User: The site on Lupus La protein mixes acidic and basic side chains with exposed tryptophans, so a binder has to satisfy charges while covering nonpolar surface. How does this antibody Fv approach that?

Target: MRGSHHHHHHGSLEEKIGCLLKFSGDLDDQTCREDLHILFSNHGEIKWIDFVRGAKEGIILFKEKAKEALGKAKDANNGNLQLRNKEVTWEVLEGEVEKEALKKIIEDQQESLNKWKSKGR

Starting Fv: VH: QVQLVQSGAEVKKPGASVKVSCRASGYKFTDYDISWVRQAPGQGLEWMGWISPNSGNTDYSQKLQGRVTMTTDTSTNTVYMELRTLQSDDTAVYYCAREYIPADGYFDFFYMDVWGQGTTVTVSS VL: DVVMTQSPLSLPVTLGQPASISCRSSQSLLSSLGRSYLNWFQQGPGQSPRRLIYKALYQLSGVPDRFSGSGSGTDFTLKISRVEAEDVGVYYCMQDFAEHDTFGGGTKVEIK

Folding the sequences together gives this model.
Amino acid sequence: MRGSHHHHHHGSLEEKIGCLLKFSGDLDDQTCREDLHILFSNHGEIKWIDFVRGAKEGIILFKEKAKEALGKAKDANNGNLQLRNKEVTWEVLEGEVEKEALKKIIEDQQESLNKWKSKGR
Amino acid sequence: QVQLVQSGAEVKKPGASVKVSCRASGYKFTDYDISWVRQAPGQGLEWMGWISPNSGNTDYSQKLQGRVTMTTDTSTNTVYMELRTLQSDDTAVYYCAREYIPADGYFDFFYMDVWGQGTTVTVSS
Amino acid sequence: DVVMTQSPLSLPVTLGQPASISCRSSQSLLSSLGRSYLNWFQQGPGQSPRRLIYKALYQLSGVPDRFSGSGSGTDFTLKISRVEAEDVGVYYCMQDFAEHDTFGGGTKVEIK
Repeated sequence: MRGSHHHHHHGSLEEKIGCLLKFSGDLDDQTCREDLHILFSNHGEIKWIDFVRGAKEGIILFKEKAKEALGKAKDANNGNLQLRNKEVTWEVLEGEVEKEALKKIIEDQQESLNKWKSKGR
Repeated sequence: QVQLVQSGAEVKKPGASVKVSCRASGYKFTDYDISWVRQAPGQGLEWMGWISPNSGNTDYSQKLQGRVTMTTDTSTNTVYMELRTLQSDDTAVYYCAREYIPADGYFDFFYMDVWGQGTTVTVSS
Repeated sequence: DVVMTQSPLSLPVTLGQPASISCRSSQSLLSSLGRSYLNWFQQGPGQSPRRLIYKALYQLSGVPDRFSGSGSGTDFTLKISRVEAEDVGVYYCMQDFAEHDTFGGGTKVEIK
């Protein structure tokens, strides 16, 4: 078993099935990644948020299943989960869209790790 | 509570050496690298190098290569930075800072950025 | 080493107004996967620096929502949407794309 050369990439993809939540809408220009951390506080641990201020959509990677985190957050907010008082469309990613999003996340993580390793870290 | 606590101010003469300590607490010491950054009076930040407590590996800025040595003591969760052959332009505040290592492949830096309080080193004749 | 150039060197601002700080690198910081390895730091008077933004665009946890980063490749901007008194200090860009990290010269933000 080679612990270093690719075990974490392939296992990580499978471990993250069902853990991606897409959000979109006419978001407030000041919406930021901290808003998502606050919104999902106590509902699911967030591992990564692909979102920048000014964008109208983003993707959240949870540690566990996104459906569970979304359900808990909606229950705590009377079924209407908003960002800065704006309506948001929430979608748990599935199928090919999910696979492509996960591949991108894994490639980004691998690139960051490779740059650390190239520096001797 | 995650924190880095540095040793106190030093006054040195040219040609001497200084060894600044940086003690970590509140997290697993070997999971994060420590970088050192210095700031001369009225000047900007200058990266000096880093050390990995996990591997003991180091890398230093080209300017300081040969004069700086960074070490760790895992029994006390402490990093040391030693700068030798001091000159007056080494007068600065020296900071240690924790760097995130994406051990599980995630690169989101949502954990609090952690810096020591700084150590003033004055080099004067 | 990669040279990082900031402008302006000094930025007097009125409370409640926006501020914009520019940073340019001597080489591209853009990876093949489209990420720019550019960071923004803030240092208040008498304080240690703290990171605000990483990979050009992403704010760290606990950083006020009025801070945002933009840009790619060689040209980057830090914006403060509404300056508050606590935002006084020096702001630095820093690249961690190349083997050795380098900082910009800093931009001093002060209330006029």

Model: Every structure and outcome here is a computed prediction, not a measurement. Numbering is sequential along each chain, with H: and L: marking the heavy and light chains and unprefixed residues belonging to the target.

CDR-L1 meets the helix around E111, while CDR-H3 and CDR-L2 share W48. H:D33 and H:E99 pair with R121, and L:D101 with K119. Each variant is compared with the template, the best design so far.

User: L:F97 rests against K115, and L:E99 grazes K119. Does L:F97W+L:E99R weaken or strengthen the association?

Model: It is predicted to do neither, so the template stays. Both new residues keep the old contacts, though the pose shifts. The charge reversal probably matters little because that position hardly reaches the target.

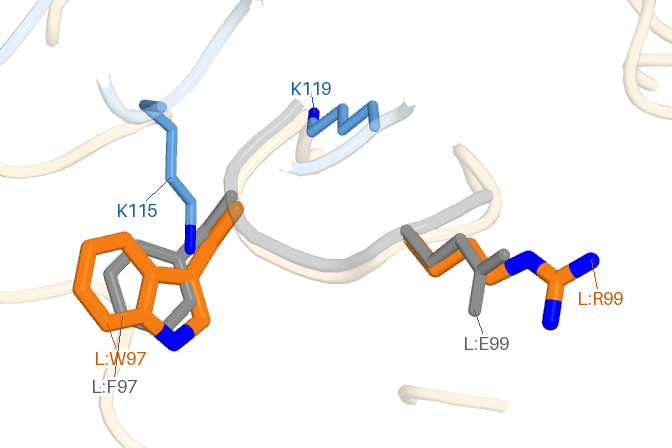
L:F97W+L:E99R near K115 and K119, with old side chains gray, new ones orange and target residues blue. Each close-up shows one of several predicted models, with close polar atoms joined by dashes; some don't hold up in repeat predictions, and the text doesn't count them.

User: H:D108 forms a salt bridge with R33, L:Y54 hydrogen-bonds to it, and both touch W48. Does H:D108Y+L:Y54V improve binding?

Model: No, the prediction is roughly neutral, and the template stands. In a shifted pose, H:Y108 lies against W48 and the target's D108, while L:V54 has no stable contact. The new aromatic contact may offset the lost bonds to R33.

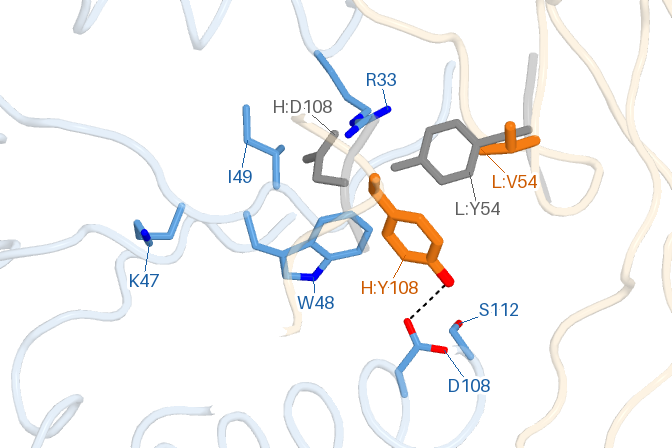
H:D108Y+L:Y54V with the target's R33, W48 and D108.

User: H:Y106 leans on K16 and L61, and L:E99 skims K119. Does H:Y106L+L:E99L tend to improve or spoil binding?

Model: It seems to do neither in the prediction, so neither mutation is kept. H:L106 meets I106 and makes a backbone hydrogen bond to Q109, while L:L99 settles against K119. H:F107 loses Q109, so this looks like an even exchange.

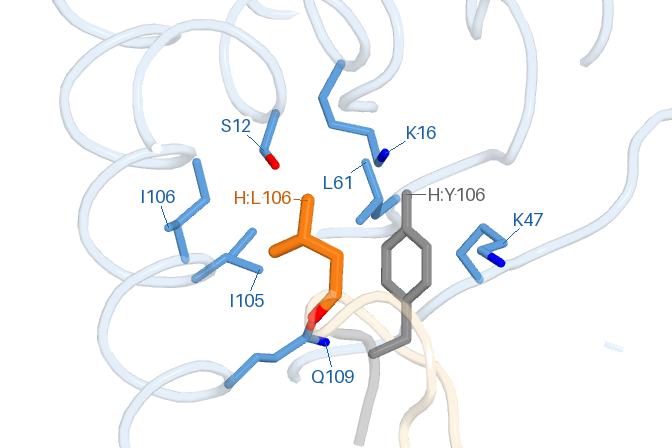
H:Y106L among K16, L61, I106 and Q109.

User: L:S31 sits against E111 and hydrogen-bonds to it. Is L:S31D harmful or helpful?

Model: Harmful, by the prediction, and it is dropped. No reliable pose emerges, so new contacts are unknown. Replacing a hydroxyl donor with a carboxylate beside E111 plausibly turns attraction into repulsion.

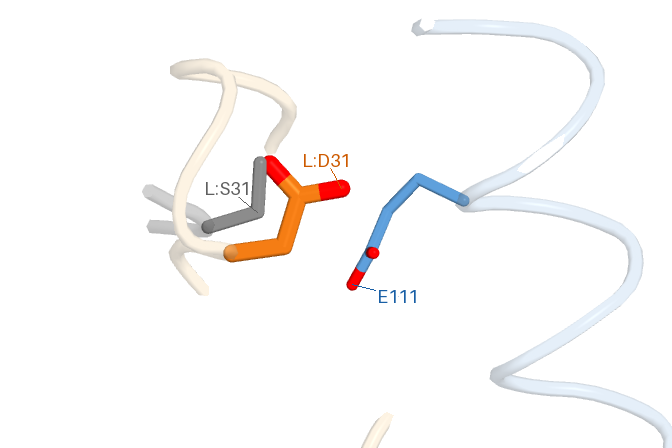
L:S31D beside E111.

User: H:I101 brushes W116, while L:Q59 hydrogen-bonds to R53 and, through its backbone, to R33. Does H:I101P+L:Q59A weaken or strengthen the association?

Model: It strengthens the predicted association and becomes the template. H:P101 sits against W116, and neighboring H:P102 gains L113. L:A59 keeps the backbone bond and touches R53, which now bonds to the backbones of L:V63 and L:P64 and releases that of L:D65. Proline may steady the loop and alanine may make room for R53, but their effects cannot be separated.

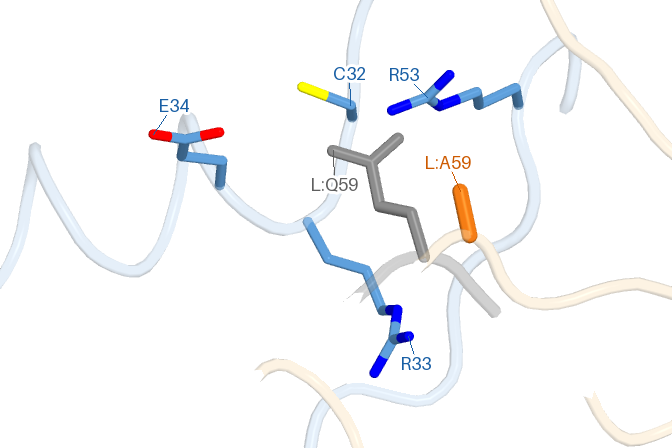
L:Q59A near R33, E34 and R53.

User: H:D108 pairs with R33 and touches W48. L:Y37 hydrogen-bonds to E111 and S112 and lies along K115. Does H:D108T+L:Y37G improve binding?

Model: No, it makes predicted binding far worse, and the template stays. The pose is too uncertain to read. Since H:D108 was replaced earlier without net cost, losing the tyrosine is the likelier cause, though threonine could contribute.

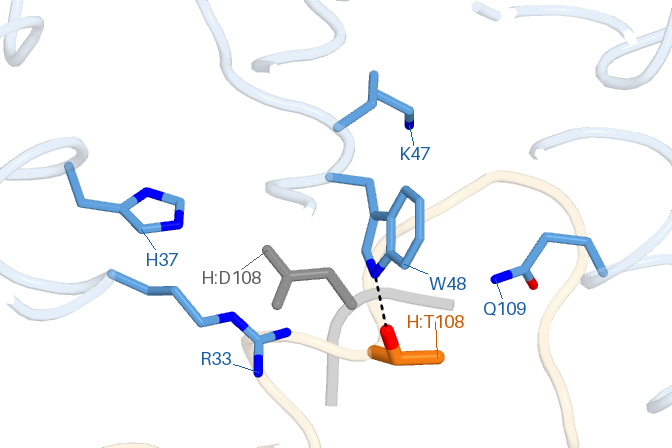
H:D108T with R33, H37 and W48.

User: L:L33 lies across E107 and E111. Does L:L33Y tend to improve or spoil binding?

Model: Neither, as modelled, so leucine stays. Tyrosine covers the same glutamates, suggesting that there is room for a ring but little to gain from one.

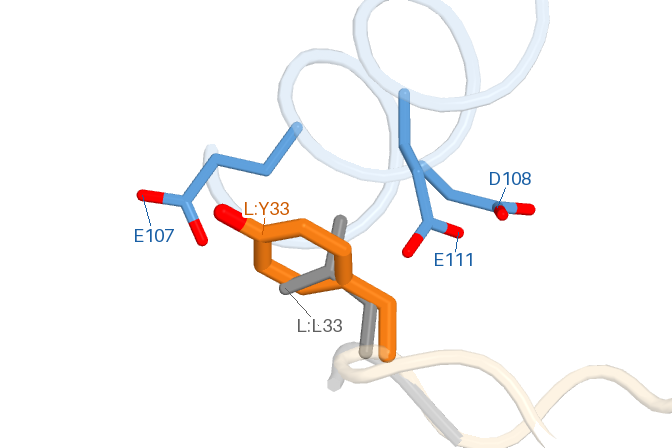
L:L33Y beside E107, D108 and E111.

User: L:R35 rests against the target's D108 and forms a salt bridge with it. Is L:R35Y harmful or helpful?

Model: Apparently harmful to predicted binding, so it is set aside. Tyrosine still touches D108 and hydrogen-bonds to it and K104, but the salt bridge goes, H:F107 loses S112 and L:F97 loses K115. The rigid ring may disturb the wider fit.

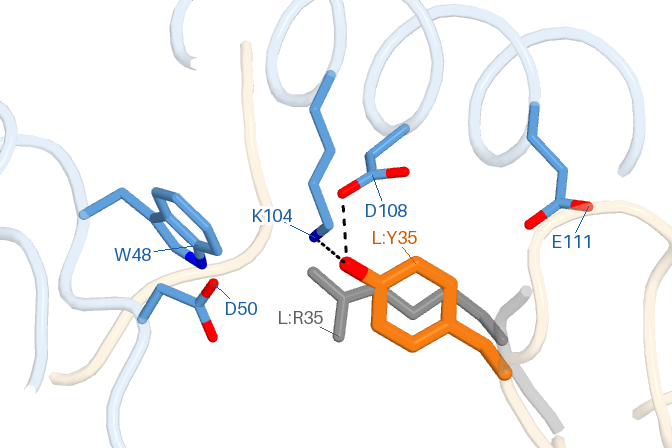
L:R35Y near K104, D108 and E111.

User: Starting from that same salt-bridged arginine, does L:R35N weaken or strengthen the association?

Model: It is predicted to strengthen it, and it joins the template. Asparagine hydrogen-bonds to both D108 and E111, and L:Y37 closes against E111, although H:P101 slips off W116. The salt bridge is evidently dispensable, and a compact amide seems to suit this acidic helix face better than a bulky side chain.

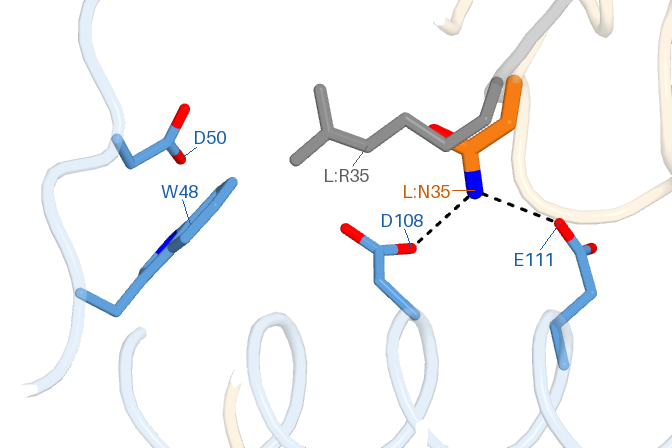
L:R35N beside D108 and E111.

User: H:F109 now touches H37 and W48, and L:L57 touches V52. Does H:F109H+L:L57F improve binding?

Model: No, computed binding worsens, and the template is unchanged. H:H109 has no lasting contact, and L:F57 only grazes V52. Both positions lose nonpolar contact, so either could be responsible.

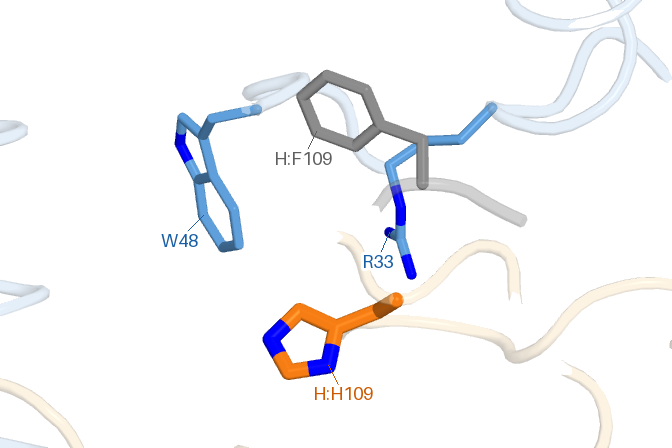
H:F109H near R33 and W48, with the old binder superimposed on the new pose.

User: H:Y106 contacts K16, K47, L61, I105 and Q109. L:Y37 bonds to E111 and S112 and lies against E111 and K115. Does H:Y106R+L:Y37H tend to improve or spoil binding?

Model: It tends to spoil predicted binding and is not kept. Arginine merely brushes Q109, and histidine retains only the hydrogen bond to E111. The surface that the tyrosines covered is probably missed, though their shares are unclear.

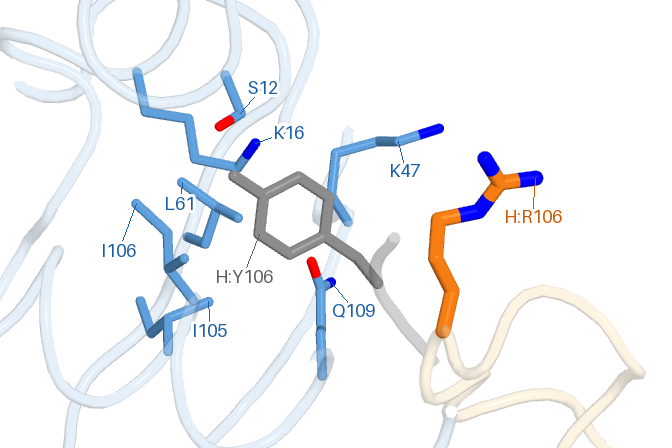
H:Y106R among K16, K47, L61, I105 and Q109.

User: H:F109 sits against H37 and W48, and L:L33 against E107 and E111. Is H:F109D+L:L33K harmful or helpful?

Model: Harmful, as modelled, so the template holds. Aspartate touches and hydrogen-bonds to H37 but leaves W48. Lysine stays on E111, adding a backbone hydrogen bond, but loses E107 and forms no salt bridge. The polar bonds apparently fail to repay the lost nonpolar contact.

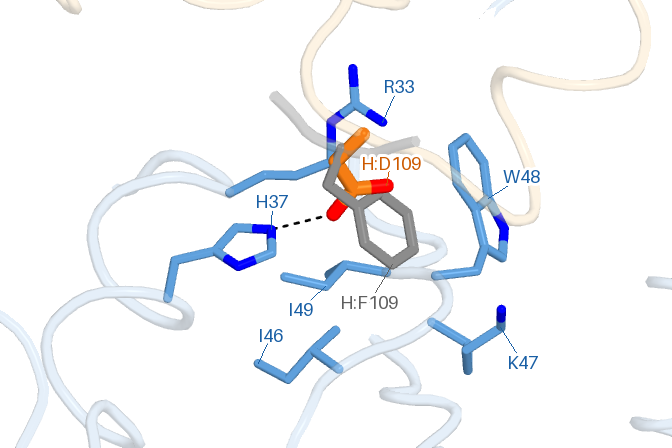
H:F109D with R33, H37 and W48.

User: H:E99 forms a salt bridge with R121 and touches W116, while H:P102 rests on L113 and W116. Does H:E99Y+H:P102I weaken or strengthen the association?

Model: It weakens the predicted association and is discarded. Neither new residue holds a contact with the target. Losing the charge pair, the proline's fit against the helix, or both could explain it.

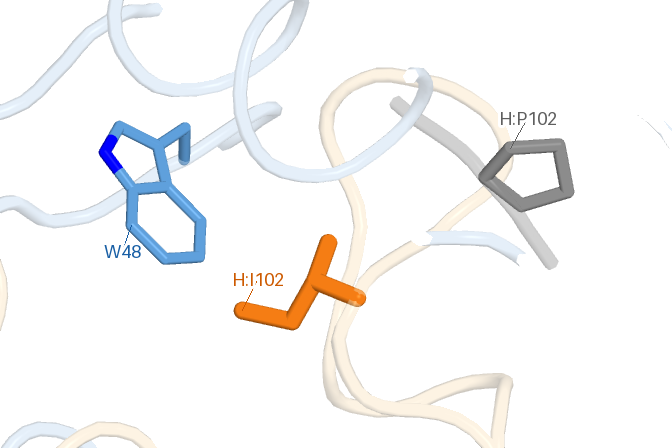
H:P102I with W48, showing the old binder superimposed on the new pose.

User: L:S61 now only skims E34. Does L:S61T improve binding?

Model: No, it is predicted to be roughly neutral, and serine stays. Threonine hardly reaches E34 either, so its extra methyl probably has little to act on.

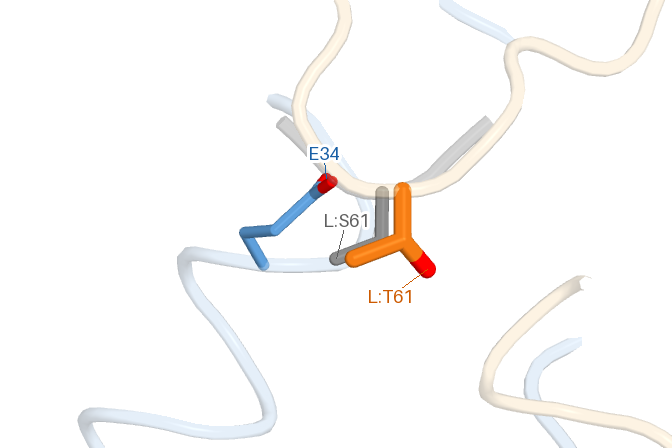
L:S61T beside E34.

User: H:Y100 grazes W116, and L:L57 rests on V52. Does H:Y100S+L:L57G tend to improve or spoil binding?

Model: It tends to improve predicted binding and becomes the template. Serine only brushes W116, as glycine does V52 and R53. H:P101 regains W116 and the L:D96 backbone bonds to K115, while H:Y106 loses K16, I105 and Q109. Direct contacts do not explain the gain, though smaller residues may let the loops resettle.

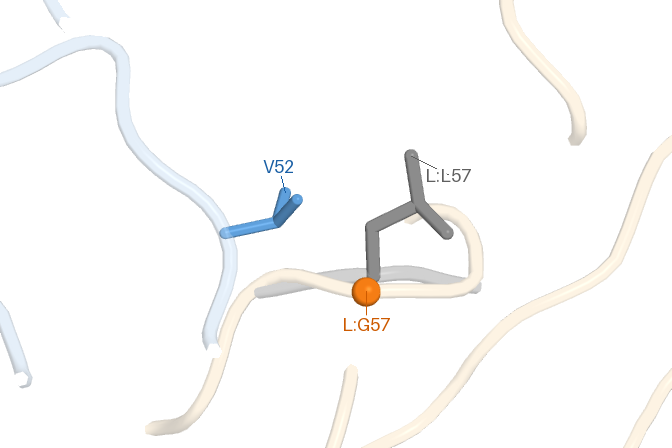
L:L57G beside V52.

User: Which design is best overall?

Model: The one carrying H:Y100S+H:I101P+L:R35N+L:L57G+L:Q59A. It is predicted to bind far better than the starting Fv, with a confidently modelled interface.

Final Fv: VH: QVQLVQSGAEVKKPGASVKVSCRASGYKFTDYDISWVRQAPGQGLEWMGWISPNSGNTDYSQKLQGRVTMTTDTSTNTVYMELRTLQSDDTAVYYCARESPPADGYFDFFYMDVWGQGTTVTVSS VL: DVVMTQSPLSLPVTLGQPASISCRSSQSLLSSLGNSYLNWFQQGPGQSPRRLIYKAGYALSGVPDRFSGSGSGTDFTLKISRVEAEDVGVYYCMQDFAEHDTFGGGTKVEIK

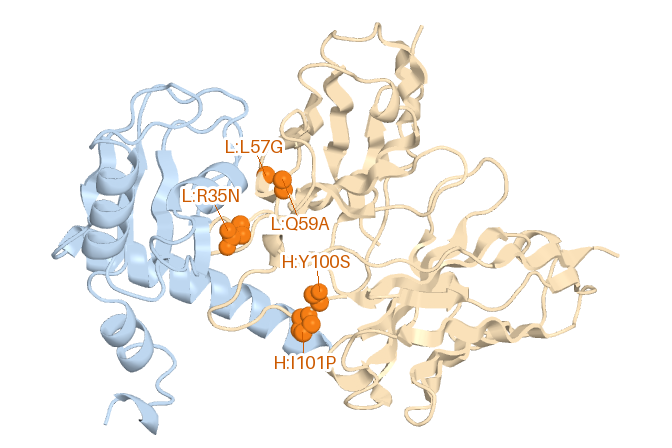
The whole final complex, with the target pale blue, the binder pale orange and side chains that differ from the start as orange spheres.

User: What does this target want from a binder?

Model: At the acidic patch of D108 and E111, the predictions favor small, neutral hydrogen-bond donors, L:S31 and L:N35, flanked by L:Y37 and leucine or tyrosine at L:33. At the basic end, they retain carboxylates, with H:D33 and H:E99 on R121 and L:D101 on K119.

Rings cover much of the rest: H:P101 and H:P102 at W116, H:F107 and L:Y58 at W48, and H:F109 and H:F110 at H37. Light-chain backbone groups hold R53. Small residues are favored at H:100, L:57 and L:59, although these, like H:P101, appear only in paired mutations.

The predictions argue against aspartate at L:31 and tyrosine at L:35. Less certainly, because the evidence comes from pairs, they also disfavor shrinking L:Y37, making H:F109 polar, or replacing H:E99 and H:P102 together.